Side chain swaps in a minibinder against an immunoglobulin I-set domain protein

The starting design was a 76-residue minibinder that laid two helices across its target, an immunoglobulin I-set domain protein from Metastrongylidae (the sequence may be a single domain of it). All structures and binding outcomes here came from a structure prediction model, and none was measured in an assay.

Target sequence: MDLVVITSPSIQPEKLNITAELRKTVVLPCDAIGIPEPVISWVKAPSNRIEPNEKYQFIGTSLAVRNVLPTDTGFYHCIAKSEAGQAIGYRHLLVDSEFEDADPSYIYTTR

Starting design: SMAEVREYHRLKRRLRALHRRYLRLARRLSKTEDNDEGHRLMREMTGLVAIMNDLRAQIAVARAAVIAAIAADLAQ

This is the structural model for those sequences.
């Protein structure tokens, strides 16, 4: 006789805001629980499935975003799925870009 | 020429304005408890990210044009 406990996946926190500094690596956590154990996947909004590469590394269920640039700002969805259902975690990455490229036009203003 | 400089600065001003709008939307998102409003804000912000990223690419091109113009001027 088998005792089966099935619980829908759950991600906590459901929403998380993360601010990152330029050129650093940031880790977006996705702690999912459920029975059976959920499978985690990541999507960069609106619909870009994330695969491991030089930019993205999976560390367990978490997503590392390497060499953060202003173009990395946006929403990253953590999707936890099992036979018991699915849950979505929302991770908002904001790149705090204080540095701007030097303005080369000063030459025109000083000539 | 100053035409390249004006275009470069115009694009940068537009990006800064869009960035301020993005930050206002982010603050609204952090305060909202309504799921429908939250999802609408996320969609609007995602669209704005696409516009801002395209603008960043245009700014890079415009910056290169300013640098090239300066190099040409200095060669004379």
């Amino acid at each position: 006789m088998d005792l089966v406990v099935i619980t829908s996946p759950s991600i906590q926190p459901e929403k998380l805001n993360i601010t990152a500094e330029l050129r650093k690596t940031v880790v977006l956590p996705c702690d999912a629980i459920g029975i059976p154990e959920p499978v985690i996947s990541w999507v960069k909004a609106p619909s870009n499935r994330i695969e491991p590469n030089e930019k993205y590394q999976f560390i367990g269920t978490s997503l590392a975003v390497r060499n953060v640039l202003p173009t990395d700002t946006g929403f990253y969805h953590c999707i936890a799925k099992s036979e018991a259902g699915q849950a979505i975690g929302y991770r908002h990455l904001l790149v705090d870009s204080e540095f701007e490229d030097a303005d080369p036009s000063y030459i025109y203003t000083t000539r | 020429s100053m035409a390249e400089v004006r275009e470069y600065h115009r694009l940068k001003r537009r990006l800064r304005a869009l960035h301020r709008r993005y930050l206002r939307l982010a603050r609204r998102l952090s305060k909202t408890e309504d799921n429908d409003e939250g999802h609408r804000l996320m969609r609007e912000m995602t669209g704005l990210v696409a516009i801002m990223n395209d603008l960043r690419a245009q700014i890079a091109v415009a910056r290169a044009a300013v640098i090239a113009a300066i190099a040409a001027d200095l060669a004379q």

At one end of the interface, the binder's Y22, L23, L29, H39, M42 and M45 covered a largely aromatic patch on the target's strands, made of F75, Y90, H92 and L94. In the middle, binder V49, N53 and R56 followed target T73, T71 and P70. At the other end, both helices met the target's stretch from D101 to Y108, where an acidic loop runs into a helix.

Each round was made on the best design so far, the baseline, and compared with it. Swaps always refer to binder residues.

Round 1 tried R63->E in helix 2, and predicted affinity decreased sharply. The arginine had rested against target D101 and P104 and hydrogen bonded to the backbone of A102. Glutamate kept only P104, which binder I67 and I70 no longer reached. It cannot donate that hydrogen bond, and its negative charge probably suited the acidic loop poorly.

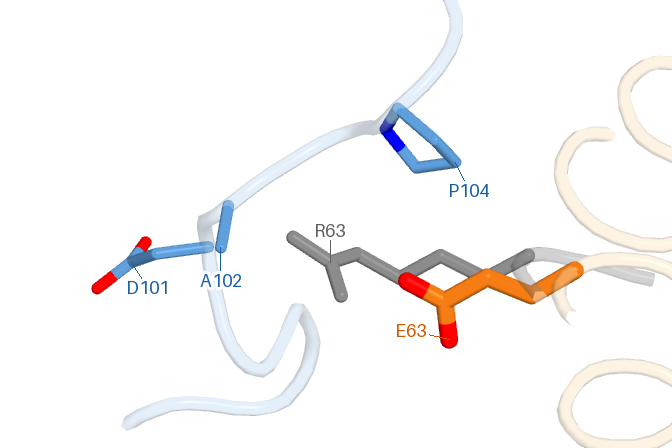
R63->E beside target D101, A102 and P104, with the old side chain in gray, the new one in orange and target residues in blue. Each close-up shows one of several predicted models, with close polar atoms joined by dashes; the discussion ignores those that don't recur across predictions.

In round 2, M45->L in helix 2 came out far behind in the prediction. Methionine had lain against the rings of target F75 and H92, whereas the variant could not be placed reliably on the target. Leucine is also hydrophobic, so the trouble may have been its shorter, branched shape.

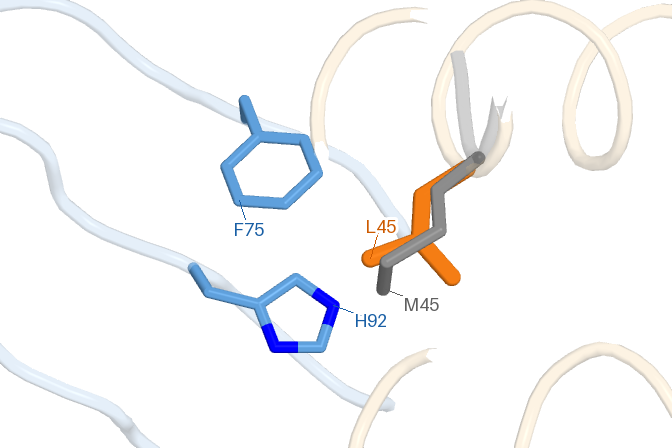
M45->L overlaid on the earlier design's pose, with target F75 and H92.

Round 3 made M45->K, which was predicted to bind far more weakly. Again no dependable pose emerged. Lysine is unbranched and flexible like methionine, but would bring a charge up to target F75 and H92. Taken together, the two swaps suggested that this site needed both methionine's shape and its nonpolar character.

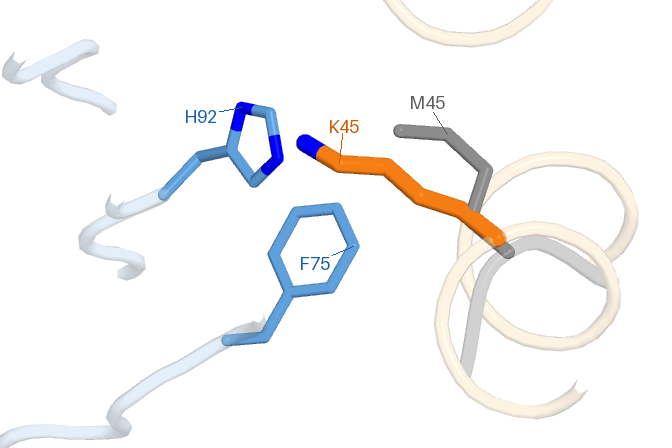
M45->K superimposed on the earlier design's pose, next to target F75 and H92.

With L23->V in helix 1, round 4 came out ahead in the prediction and became the baseline. Leucine had touched target L94, while valine made no lasting contact. The gains appeared further along the helix, where binder Y8 met target D103, and binder K12 and L15 met target F99. The smaller side chain may have let helix 1 settle closer to that loop.

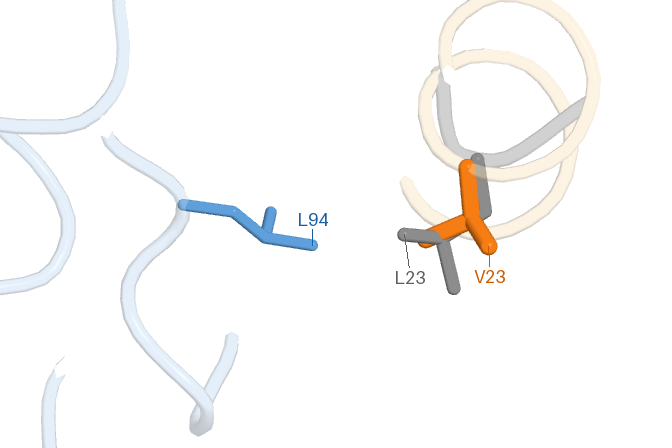
L23->V with target L94.

Round 5 introduced K12->V in helix 1, and predicted affinity was much lower. In the new baseline, lysine leaned on target F99 and formed a salt bridge with D103. Valine retained only the F99 contact, which suggested that a short hydrophobic group could not replace a long, positive one beside the acidic loop.

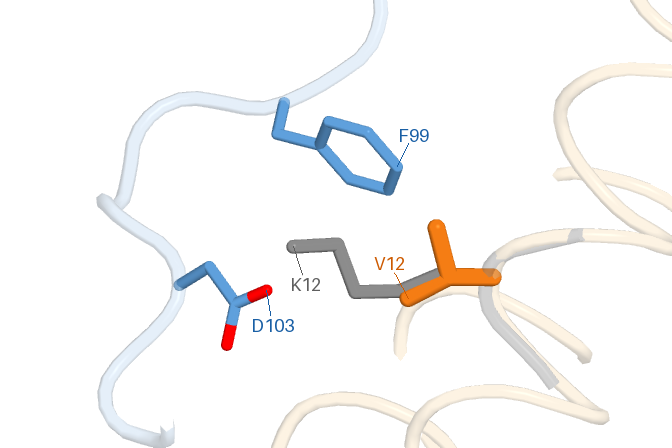
K12->V near target F99 and D103.

A17->V, the helix 1 swap of round 6, left predicted affinity about the same and was not kept. Neither alanine nor valine engaged the target consistently, so the extra bulk apparently had nothing to act on.

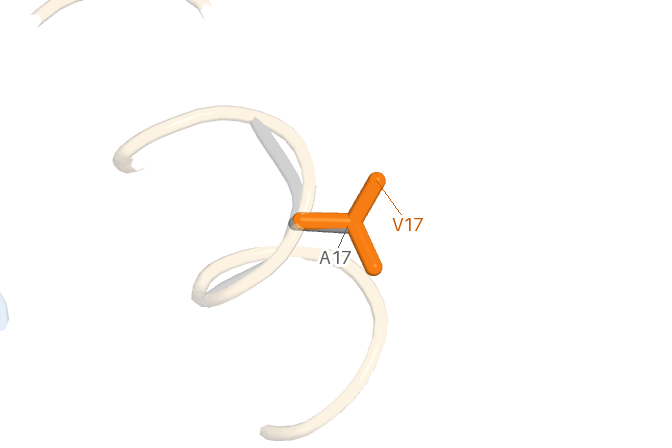
A17->V, with no target residue near enough to draw.

In round 7, the variant with L15->I in helix 1 was predicted to bind much more weakly. Leucine's contact with target F99 disappeared. Binder K12 also lost F99 and its salt bridge to target D103, and binder Y8 lost D103, although I70 gained a backbone hydrogen bond with target Y108. Moving the branch nearer the backbone seems to have loosened a whole group of neighbouring contacts.

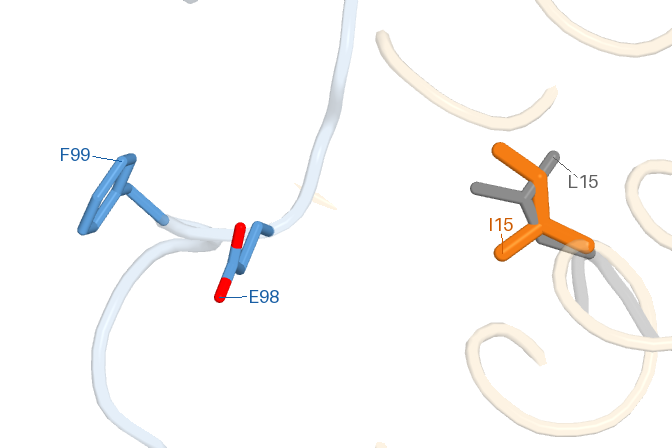
L15->I alongside target E98 and F99.

Round 8 put M2->R near the start of helix 1 and came out about level in the prediction, so the baseline stood. Methionine had touched target Y108 and arginine did not hold on to it, implying that this peripheral contact contributed little.

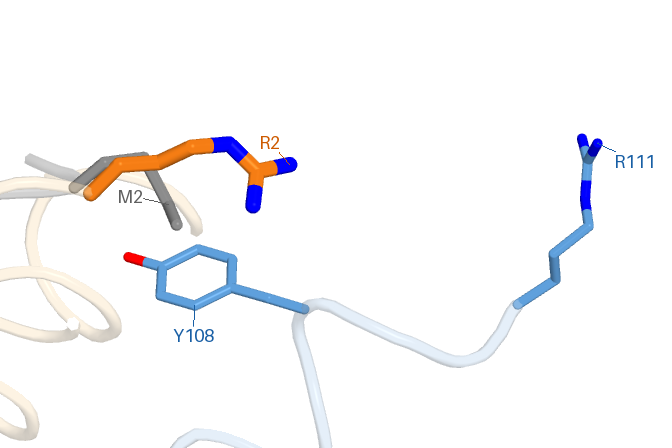
M2->R with target Y108 and R111.

For round 9 the swap was R56->L in helix 2, and predicted affinity decreased greatly. Arginine had lain against target P70 while hydrogen bonding to the backbone of E98. Leucine is shorter and its side chain has no donor for that bond. This may explain the result, but the variant's placement was too uncertain to show new contacts.

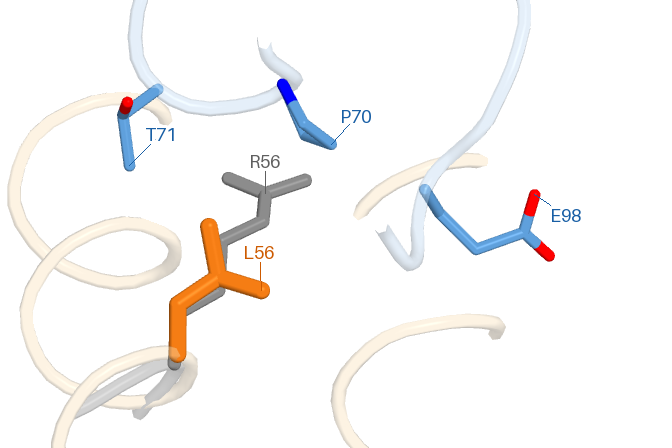
R56->L overlaid on the earlier design's pose, with target P70, T71 and E98.

Round 10 tested Y8->F in helix 1, which came out far behind in the prediction. Tyrosine had contacted target D103 and P104, and phenylalanine kept only P104. Binder K12 and L15 both left target F99, and the K12 salt bridge broke. Removing one hydroxyl thus appeared to unsettle the arrangement around the loop, although no hydrogen bond from it to the target had been seen in the baseline.

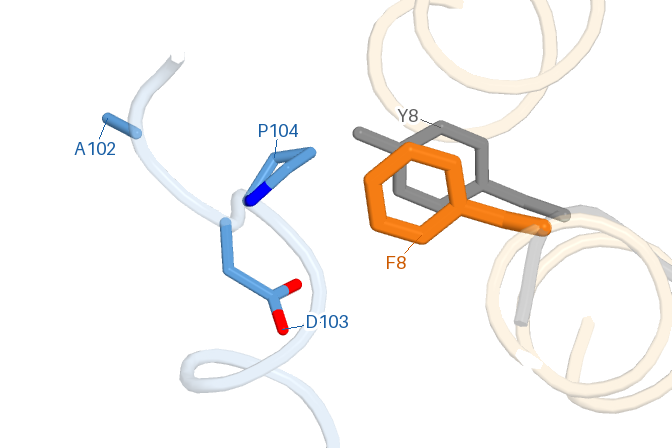
Y8->F beside target A102, D103 and P104.

After Y22->S in helix 1 in round 11, predicted affinity was far lower. The tyrosine had spanned target T73, H92 and L94 and hydrogen bonded to H92. With serine, the model found no convincing binding position. Serine retains a hydroxyl, but presumably lacked the reach to deliver it and the ring to cover the strands.

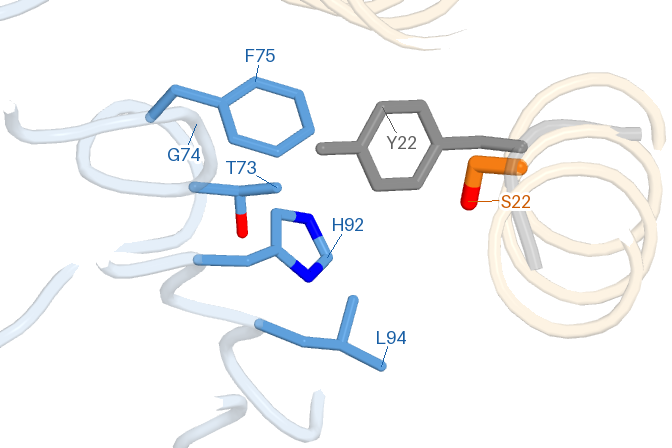
Y22->S placed on the earlier design's pose, with target T73, F75, H92 and L94.

Round 12 brought G38->Y in helix 2, and the design was predicted to bind more tightly, making it the baseline with V23 retained. Glycine had made no stable contact, whereas tyrosine lay against target K15 and Y90. Binder N35 and H39 gained hydrogen bonds to those two residues respectively, and binder L29 reached target H92. An aromatic ring pairs well with another ring and with lysine's long chain, and it probably extended the interface across the strands.

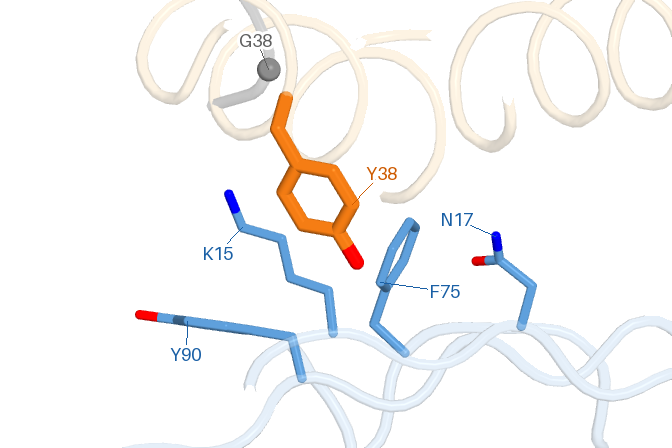
G38->Y among target K15, N17, F75 and Y90.

In round 13, A69->Q in helix 2 made little difference to predicted affinity and was dropped. Both side chains only grazed target Y108. Binder V66 lost its contact with target P104, at no evident cost.

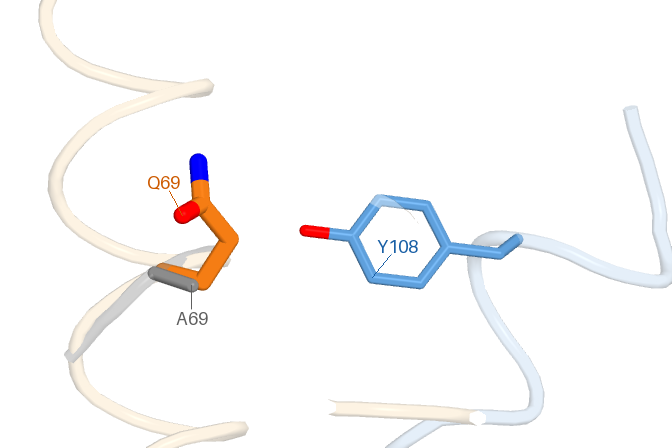
A69->Q next to target Y108.

Round 14 tried K12->R, which was predicted to bind about as tightly as the baseline, so lysine stayed. Arginine kept target F99 and lay against D103, though without the salt bridge. Set beside the valine result, this suggested that a long, positive side chain reaching D103 mattered more than that exact pairing.

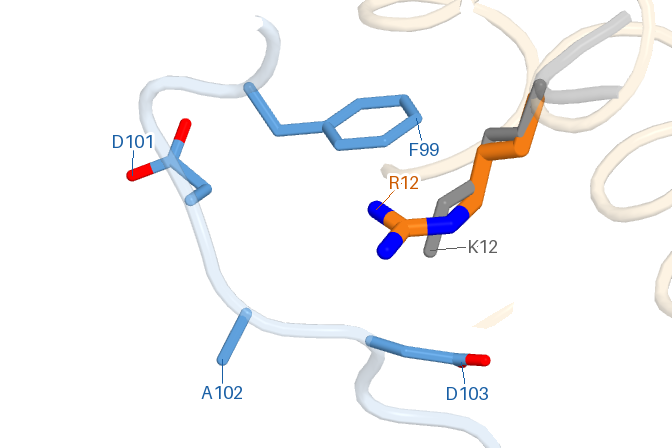
K12->R with target F99, D101, A102 and D103.

With R56->F in round 15, predicted affinity was lower. The ring contacted target P70 and T71 but gave up the hydrogen bond to the E98 backbone. Binder K12 left target F99 and binder H19 left target E98, while binder Y8 and K12 made new polar contacts with target D101. Both hydrophobic replacements at position 56 had now cost predicted affinity, pointing to arginine's bond to the loop backbone as the likely missing feature.

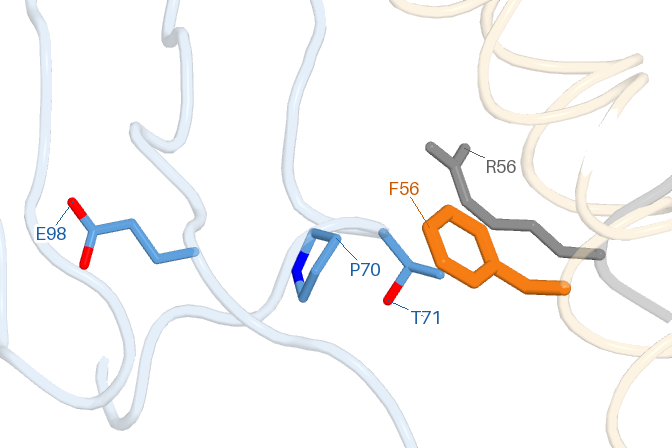
R56->F near target P70, T71 and E98.

Round 16 made A69->R and roughly tied with the baseline in the prediction, leaving alanine in place. Arginine, too, merely brushed target Y108. Binder H39 lost its hydrogen bond to target Y90, and binder V66 its contact with target P104, so neither looked essential.

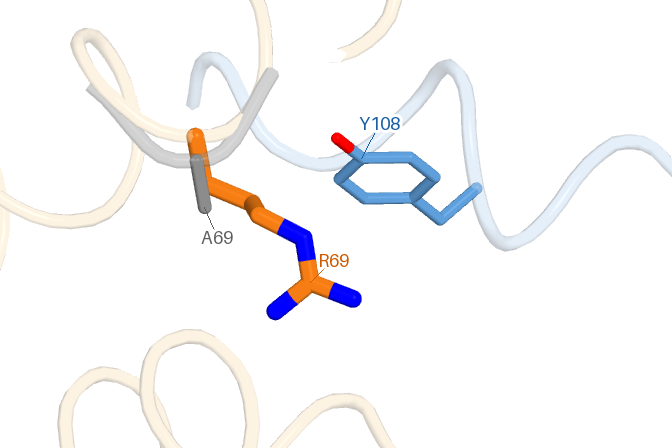
A69->R beside target Y108.

H9->K in helix 1 followed in round 17, with predicted affinity essentially unchanged, and was not carried forward. Histidine had hydrogen bonded to target D103 and S105, while lysine scarcely reached S105. The contacts did not explain why losing those bonds was tolerated.

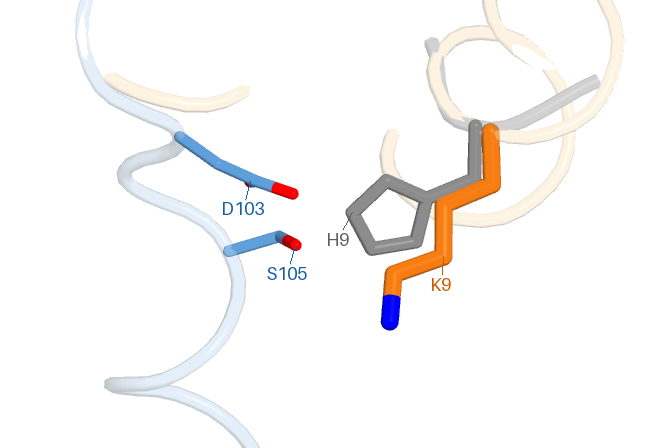
H9->K with target D103 and S105.

In round 18, L15->F came out behind in the prediction. Phenylalanine kept target F99 and added E98, but binder R16 lost its own contact with F99. The larger ring may have crowded its neighbour. Given the isoleucine result as well, this position seemed to depend on leucine's particular shape beyond simple hydrophobicity.

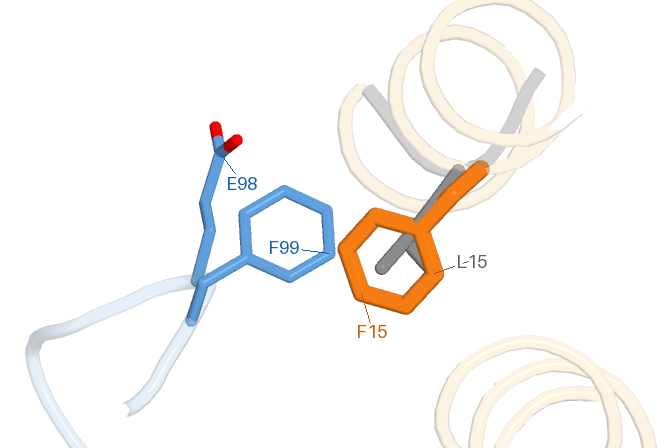
L15->F next to target E98 and F99.

Round 19 tested Y38->S, and predicted affinity decreased, so tyrosine remained. Serine hydrogen bonded to target K15 but did not reach Y90. Binder L29, T32 and M42 gained contacts with target K15, while N35 lost its bond there and L29 left target H92. The added contacts apparently did not make up for the ring, consistent with tyrosine's earlier advantage over glycine.

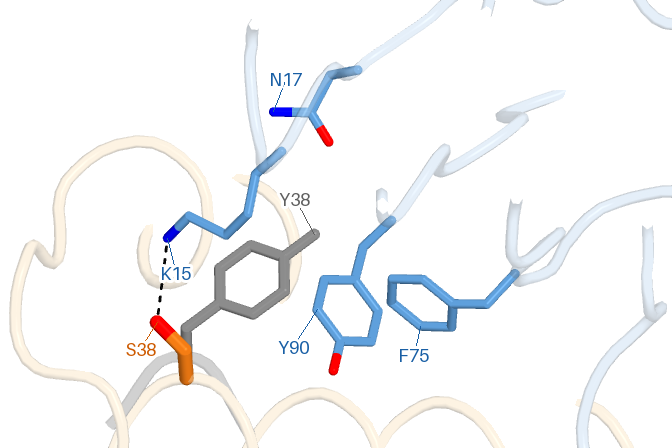
Y38->S among target K15, N17, F75 and Y90.

The best design overall carried L23->V and G38->Y. It was predicted to bind far more tightly than the starting design, and its interface was modelled with confidence.

Final design: SMAEVREYHRLKRRLRALHRRYVRLARRLSKTEDNDEYHRLMREMTGLVAIMNDLRAQIAVARAAVIAAIAADLAQ

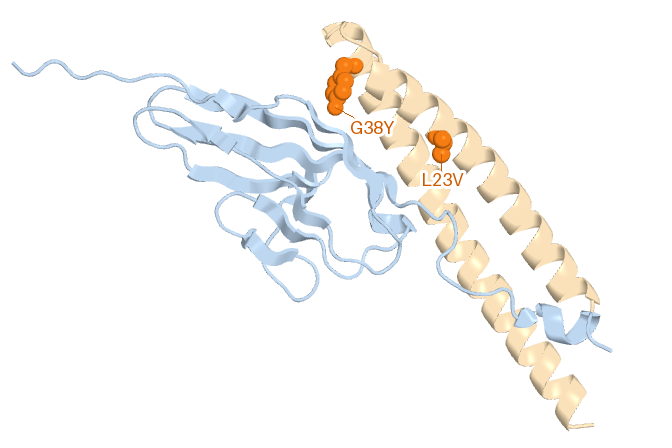
The whole final complex, with the target in pale blue, the binder in pale orange and the changed side chains, V23 and Y38, as orange spheres.

On this target's strands, the predictions favored broad aromatic and nonpolar coverage. That meant binder Y22 against target T73, H92 and L94, a flexible, uncharged M45 against target F75 and H92, and Y38 against target K15 and Y90. At binder position 23 they preferred the smaller valine, even at the price of a direct contact.

Along the target's acidic loop, they favored long, positive side chains: arginines at binder positions 56 and 63 to bond with the backbone of target E98 and A102, and lysine or arginine at 12 to span target F99 and D103. Binder L15 and Y8, hydroxyl included, completed that group. Binder positions 2, 9, 17 and 69 tolerated the swaps tried but offered no gain.

The changes to avoid, going by the predictions, were an acid at 63, hydrophobic replacements at 12 or 56, lysine at 45 and serine in place of the rings at 22 or 38. Even conservative swaps called for caution where the fit was close, since M45->L, L15->I and Y8->F each lowered predicted affinity by a large margin.